Side-chain changes in a minibinder against ubiquitin-like protein 5

The target was ubiquitin-like protein 5: MIEVVCNDRLGKKVRVKCNTDDTIGDLKKLIAAQTGTRWNKIVLKKWYTIFKDHVSLGDCILFLTFVKGFIYLNEIHDGMNLELYYQ

The starting minibinder was: SPARDSRIARDVFALFLKTPAGRRIHARLARYAHRGDARSMLRALREFQRLVPGSAAVRSFVRAFDRFVA

Here is the predicted structure of the unmutated complex.
């Protein structure tokens, strides 16, 4: 069980508890239930990467951990933080 | 598991730094990561895999990254 923090453009935070085996699509459905939006209108990204619905959160964590080593060597981040956009 | 995935990433990262060829691929990856170019990152990782074909850690990481890019 992990907590994902999704930050929208207005600075609002959506916090979701989920499993690393869940997909980005599963996460979008949890966000939609919490926010009253449609899951297929949700776009999740970090930096310049838009995450595809089929990708597991575990693979996203591995990707972000690896990319962090190239971009943010001197920062420590707790949990998983994503950028939330509505289309 | 998160602990296994972190260990794999650390092992792969350490391998980049052992040789000049690995360090050059690491520098390319940093540029691709900065602009979010996951396909170029995958190509560079596959090039690295060819340099260290016996590494199970590199093989596992490339497979995970391939799932991510697909």
């Amino acid at each position: 069980m992990i907590e994902v923090v999704c930050n929208d453009r207005l600075g609002k935070k959506v916090r979701v508890k989920c499993n690393t085996d869940d997909t980005i699509g599963d996460l979008k459905k949890l966000i939609a239930a919490q926010t009253g939006t449609r899951w297929n209108k949700i776009v999740l990204k970090k930096w310049y990467t838009i995450f595809k619905d089929h990708v597991s959160l575990g693979d996203c964590i591995l990707f972000l951990t690896f990319v962090k080593g190239f971009i943010y060597l001197n920062e420590i981040h707790d949990g998983m933080n994503l950028e939330l956009y509505y289309q | 598991s998160p602990a296994r995935d972190s260990r794999i990433a650390r092992d792969v990262f350490a391998l980049f730094l052992k040789t000049p060829a690995g360090r050059r691929i690491h520098a390319r990856l940093a540029r691709y990561a900065h602009r979010g170019d996951a396909r170029s990152m995958l190509r560079a990782l596959r090039e690295f895999q060819r340099l260290v074909p016996g590494s199970a850690a590199v093989r596992s990481f490339v497979r995970a990254f391939d799932r991510f890019v697909a």

Nothing was measured in a laboratory; every structure and outcome was a computational model's prediction.

Mutation of binder methionine 41 to glutamine, in helix 3, gave a variant that scored below the starting sequence. Neither could be placed reliably on the target, so contacts could not explain the result, though trading a nonpolar side chain for an amide may have cost hydrophobic packing.

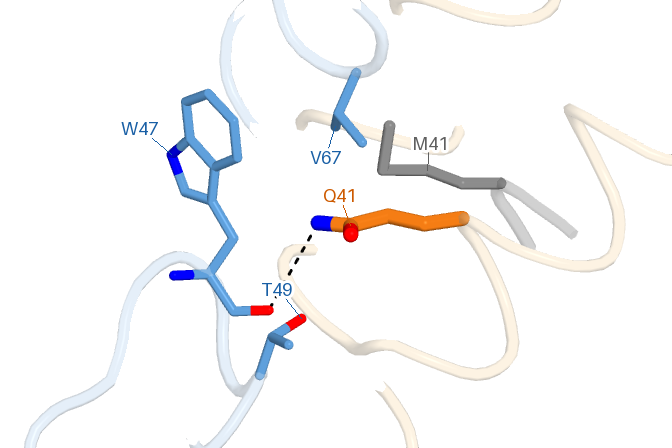
Methionine 41 (old, gray) to glutamine (new, orange) is shown near target Trp47, Thr49 and Val67 (blue), with the old binder overlaid on the new pose. Throughout, dashed lines are the polar contacts of just the one model drawn; only those that persist from model to model count as bonds in the text.

Changing alanine 64 to asparagine, in helix 4, made the design less likely to bind, by the model. Its placement remained uncertain. Asparagine suits a helix less well than alanine does, which offered one possible reason.

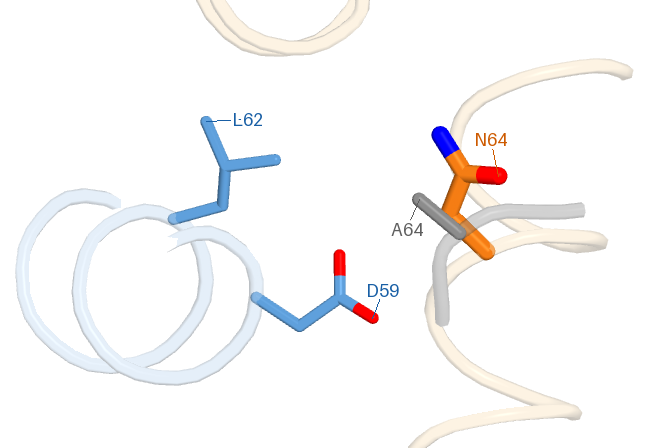
Alanine 64 to asparagine is shown with target Asp59 and Leu62.

The mutation of arginine 35 to methionine, in helix 2, scored about level with the starting sequence and was not kept. Removing the positive charge while retaining a long side chain produced no dependable binding geometry.

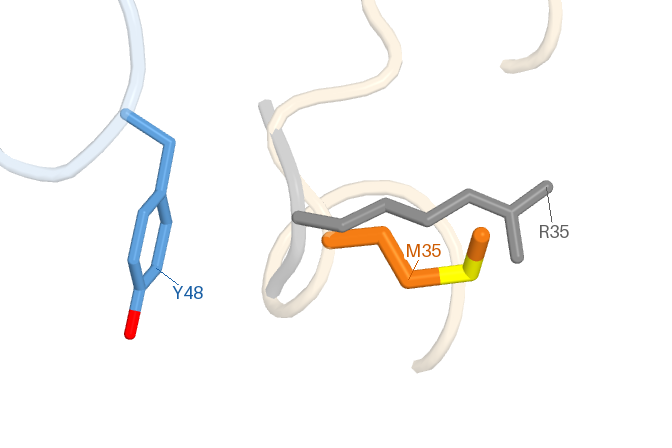
Arginine 35 to methionine is shown beside target Tyr48.

Changing the same arginine 35 to alanine left the score essentially unchanged, and the pose was again unresolved. With long and short replacements faring alike, this side chain appeared to matter little in the starting sequence.

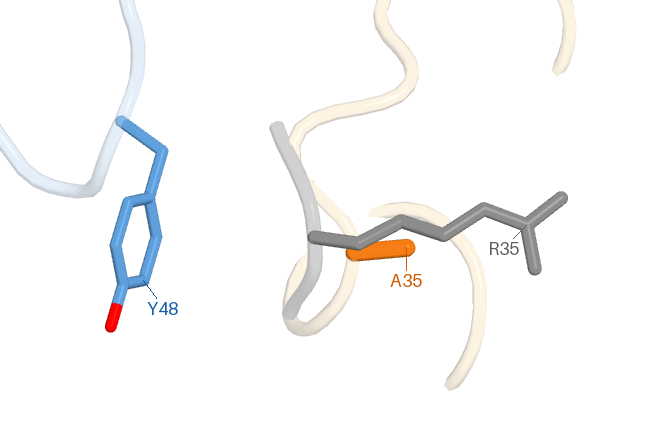
Arginine 35 to alanine is shown beside target Tyr48.

A variant with phenylalanine 61 changed to valine, in helix 4, scored above the starting design and became the parent sequence, the base for further mutations. The binder now took a defined position, with its Val61 against target Leu62 and Phe66. The aromatic ring may have been too bulky for this hydrophobic patch, whereas valine could cover it and let the helices approach.

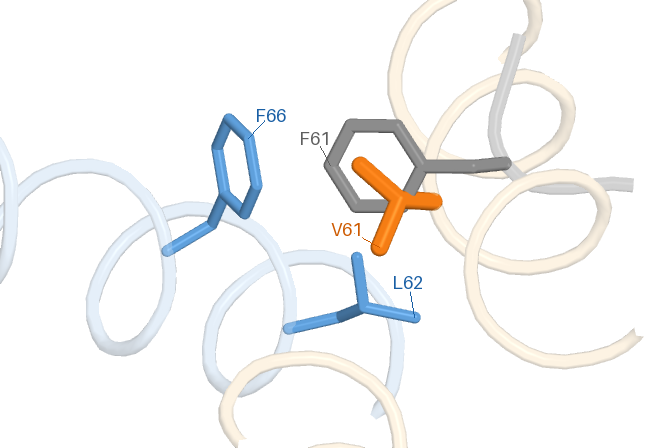
Phenylalanine 61 to valine is shown with target Leu62 and Phe66.

Phenylalanine 68 to valine, in helix 4, together with alanine 70 to asparagine, at the binder's tail, scored far above the parent sequence, and both were carried forward. Binder Phe68 had touched target Thr49, Phe51, Val55 and Phe63; valine kept only the two aromatic partners. Binder Ala70 had grazed target Lys52 and His54, whereas Asn70 made a backbone hydrogen bond to Lys52. Binder Phe65 also reached target Val67. The helix end may have seated more snugly, but neither mutation could be credited alone.

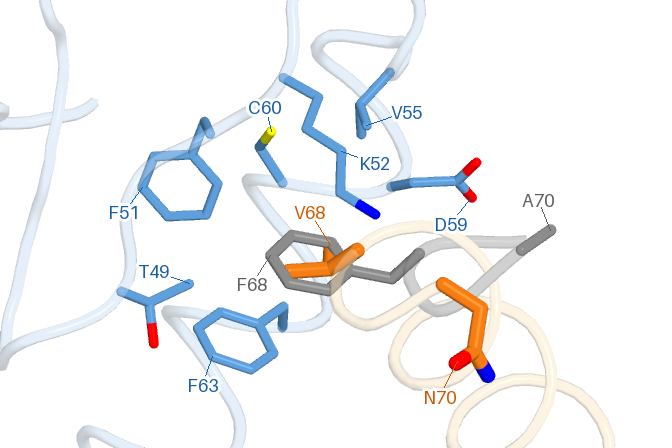
Phenylalanine 68 to valine and alanine 70 to asparagine are shown with target residues including Phe51, Lys52 and Phe63.

With valine 68 changed to alanine, the design was far less likely to bind, by the model. Alanine still met target Phe63 but no longer reached Phe51, and binder Val69 lost its backbone hydrogen bond to target Lys52. A methyl group was probably too small to anchor this end of helix 4.

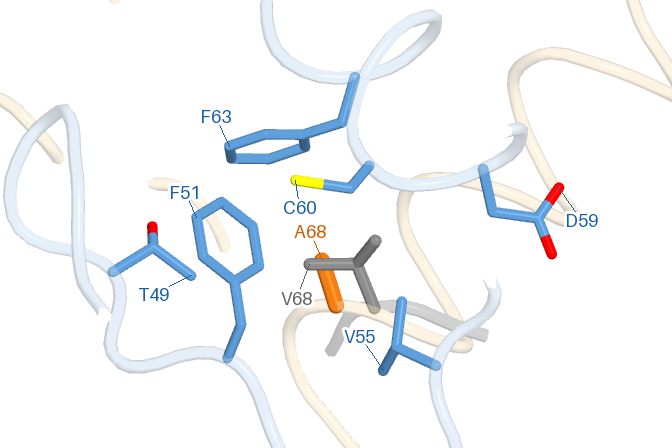
Valine 68 to alanine is shown with target residues including Phe51, Asp59 and Phe63.

The mutation of valine 61 to asparagine scored far below the parent sequence. Valine had rested on target Phe66; asparagine touched both Leu62 and Phe66, but the binder shifted. Its Asp5 and Ile8 left target Leu62 and its Val12 left Phe66, while its Pro2, Ser6 and His26 found new contacts. These did not compensate, perhaps because a polar amide is costly to bury against hydrophobic side chains.

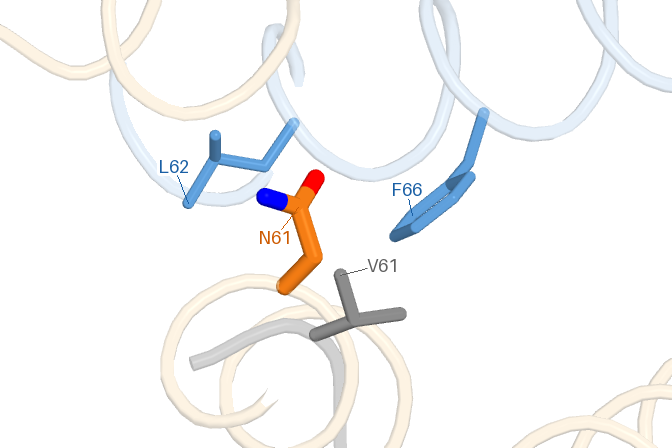
Valine 61 to asparagine is shown with target Leu62 and Phe66.

Changing alanine 30 to aspartate, in helix 2, made binding more likely in the model, and this variant became the parent sequence. Both side chains lay against target Phe70, so the local contact did not explain the gain. Elsewhere, binder Leu29 met target Phe66, binder Ala38 met target Trp47, and binder Ala33 formed a backbone hydrogen bond to that tryptophan. Aspartate may have acted indirectly, settling helices 2 and 3 against the target.

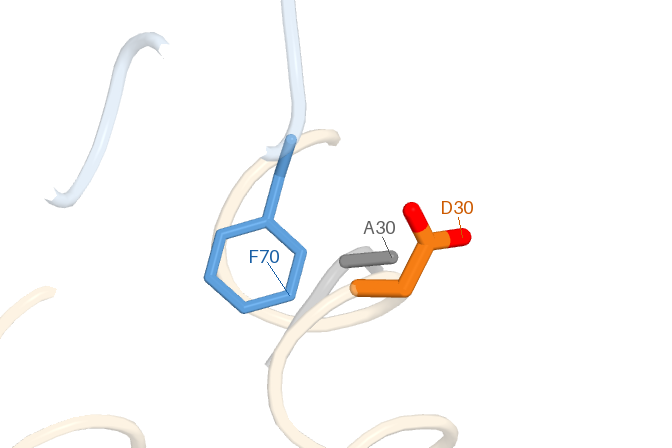
Alanine 30 to aspartate is shown beside target Phe70.

The variant carrying valine 61 to alanine scored far below the parent sequence. Alanine kept the contact with target Phe66, yet the pose moved. Binder Leu17 and Leu45 picked up target Leu73 and Phe70, respectively, while binder Leu29 lost Phe66 and binder Ala33 lost Trp47 and Phe70. Taken with phenylalanine and asparagine, this suggested that position 61 needed both moderate size and nonpolar character.

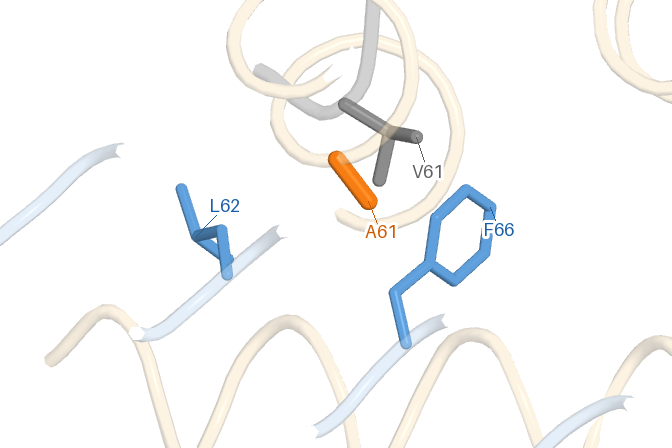
Valine 61 to alanine is shown with target Leu62 and Phe66.

Combining alanine 33 to serine, in helix 2, with valine 69 to phenylalanine, in helix 4, left the design far less likely to bind, by the model. Binder Ser33 touched target Ile71, in place of alanine's hydrogen bond to Trp47 and packing against Phe70. Binder Phe69 kept the backbone bond to target Lys52 and added contact with Phe63. Binder Tyr32 gained target Tyr48 and Thr49, but binder His34 and Ala38 lost packing partners. The rearrangement around helix 2 may have outweighed the additions, though either mutation could have caused it.

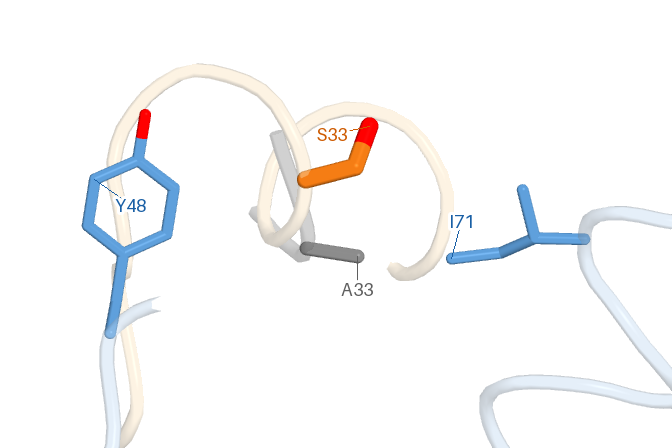
Alanine 33 to serine is shown near target Tyr48 and Ile71, with the old binder overlaid on the new pose.

On its own, valine 69 to glutamate scored far below the parent sequence. The hydrogen bond to target Lys52 survived, as a backbone interaction can, but no salt bridge appeared. The losses were distant: binder Ala33 and Ala38 parted from target Trp47, and binder His34 from target Ile71. The contacts did not reveal how the new charge brought this about.

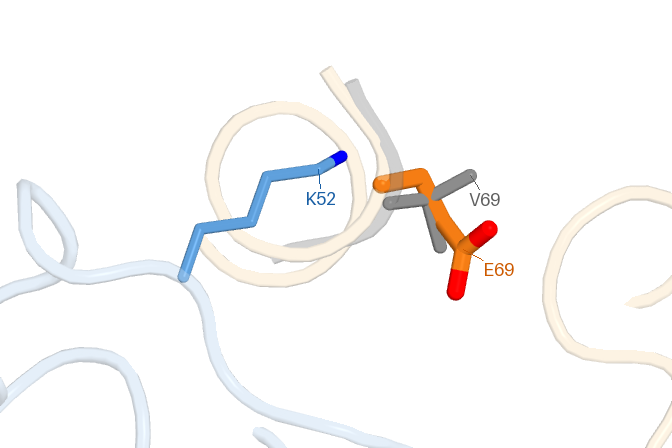
Valine 69 to glutamate is shown beside target Lys52.

A variant pairing aspartate 5 to glutamate, in helix 1, with phenylalanine 65 to asparagine, in helix 4, scored far below the parent sequence. Binder Asp5 had lain against target Ile61 and Leu62, whereas glutamate only brushed Leu62. Binder Phe65 had spanned target Phe63 and Phe66, whereas asparagine reached only Phe63. Binder Ser6 gained a hydrogen bond to the target backbone, but binder Leu29 and Ala33 lost contacts. Removing a ring from an aromatic cluster was a plausible cause, although it was not tested separately.

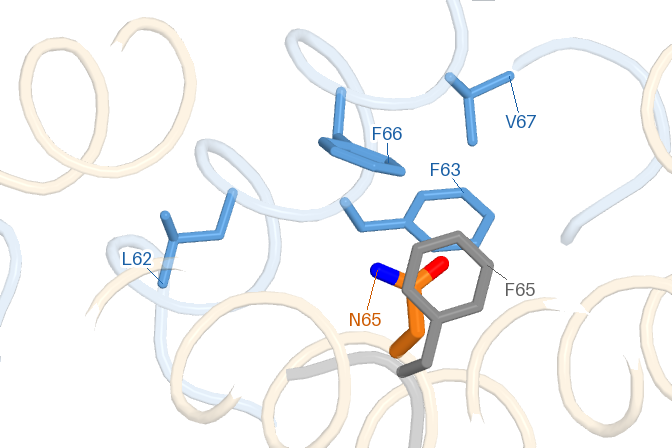
Phenylalanine 65 to asparagine is shown with target Leu62, Phe63, Phe66 and Val67.

With arginine 35 changed to phenylalanine and alanine 38, in helix 3, to tyrosine, the model judged binding less likely. Binder Arg35 had skimmed target Tyr48, and phenylalanine found no lasting partner. Binder Ala38 had fitted against target Trp47 and Phe63; tyrosine met Tyr48, Phe63 and Val67 instead, while binder Leu29, Ala33 and His34 lost contacts. Since position 35 had earlier tolerated change, crowding by tyrosine seemed the likelier cause, but remained unproven.

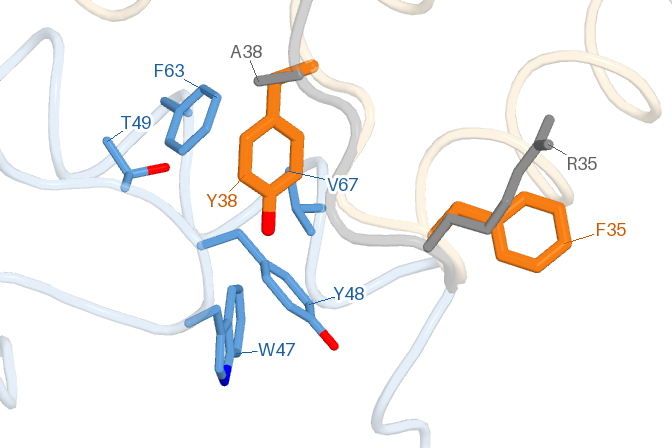
Arginine 35 to phenylalanine and alanine 38 to tyrosine are shown with target residues including Trp47, Tyr48 and Phe63.

Valine 12 to leucine, in helix 1, and alanine 38 to glutamate together scored far below the parent sequence. Leucine, although larger, did not maintain valine's contact with target Phe66. Glutamate exchanged packing against target Trp47 and Phe63 for a hydrogen bond to Thr49, and binder Ala33 and Met41 also lost Trp47. A carboxylate may have been ill suited to this aromatic surface, but its effect could not be separated from that of the leucine.

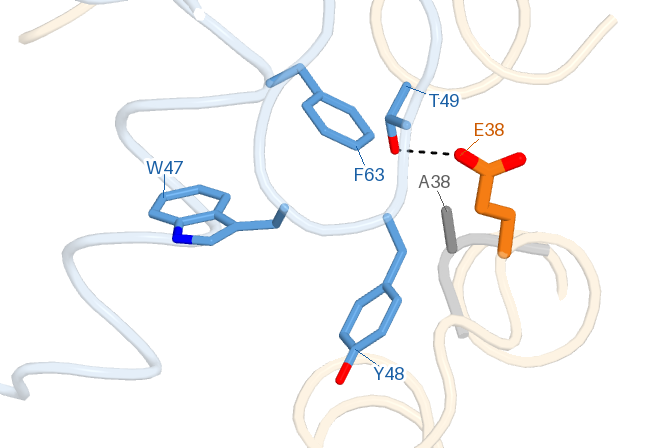
Alanine 38 to glutamate is shown with target Trp47, Tyr48, Thr49 and Phe63.

Mutating alanine 9 to arginine, in helix 1, and aspartate 37 to leucine, in the loop after helix 2, made the design far less likely to bind, by the model. Binder Ala9 had scarcely reached target Thr65 and Phe66; arginine lay along Ile61, Leu62 and Thr65 and hydrogen-bonded to the threonine. Leucine gave up aspartate's faint contact with target Trp47. The binder moved, and its Leu29 and Ala33 lost aromatic contacts. The long arginine may have displaced it, or the loss of aspartate may have unsettled the start of helix 3.

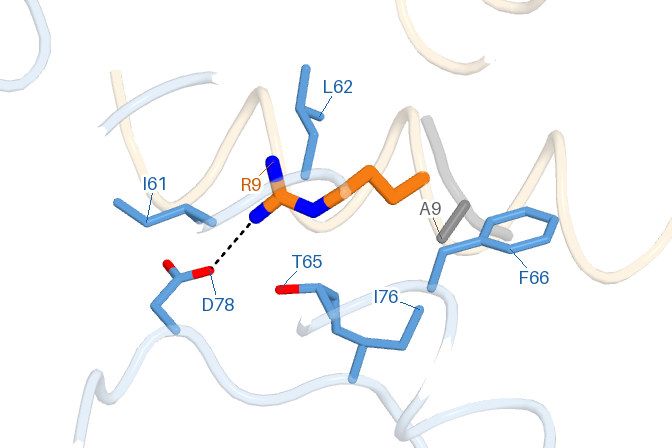
Alanine 9 to arginine is shown with target residues including Ile61, Leu62, Thr65 and Phe66.

The best design overall carried phenylalanine 61 to valine, phenylalanine 68 to valine, alanine 70 to asparagine and alanine 30 to aspartate. It scored far above the starting design and had a confidently predicted interface.

Its sequence was: SPARDSRIARDVFALFLKTPAGRRIHARLDRYAHRGDARSMLRALREFQRLVPGSAAVRSVVRAFDRVVN

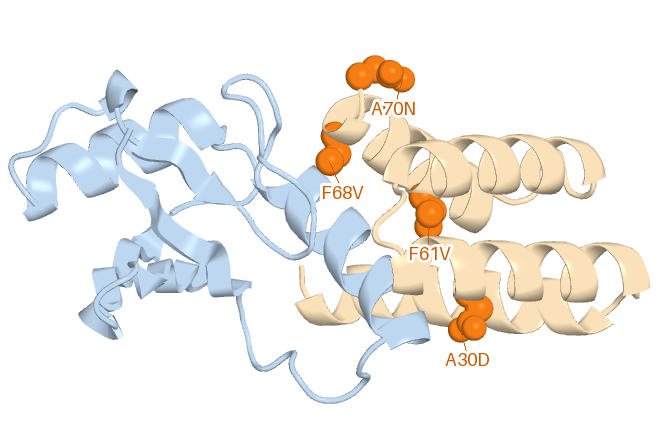
The final complex is shown with the target pale blue, the binder pale orange and the side chains that differ from the start as orange spheres.

The predictions favored a binder that covered the target's hydrophobic helix, at Leu62, Phe63, Phe66 and Phe70, with nonpolar side chains of fitting size. On binder helix 4, this meant valine at 61, valine rather than alanine at 68, alanine at 64 and probably an aromatic ring at 65. Binder Val12, Phe13, Phe16, Leu29, Met41 and Leu45 completed the enclosure of target Phe66. Aspartate was preferred to alanine at binder position 30, and small residues at 33 and 38 appeared to suit the approach to target Trp47, although those two were changed only alongside other mutations. Polar links included backbone hydrogen bonds from binder Val69 and Asn70 to target Lys52, and a salt bridge from binder Arg67 to target Asp59.

In the binder, the predictions disfavored a bulky, polar or very small residue at 61, alanine at 68, glutamate at 69 and, in the starting sequence, amides at 41 and 64. Large or charged residues at 38 were also suspect. New contacts repeatedly failed to raise the predicted likelihood of binding when the backbone hydrogen bond to target Trp47 and the packing around it were lost.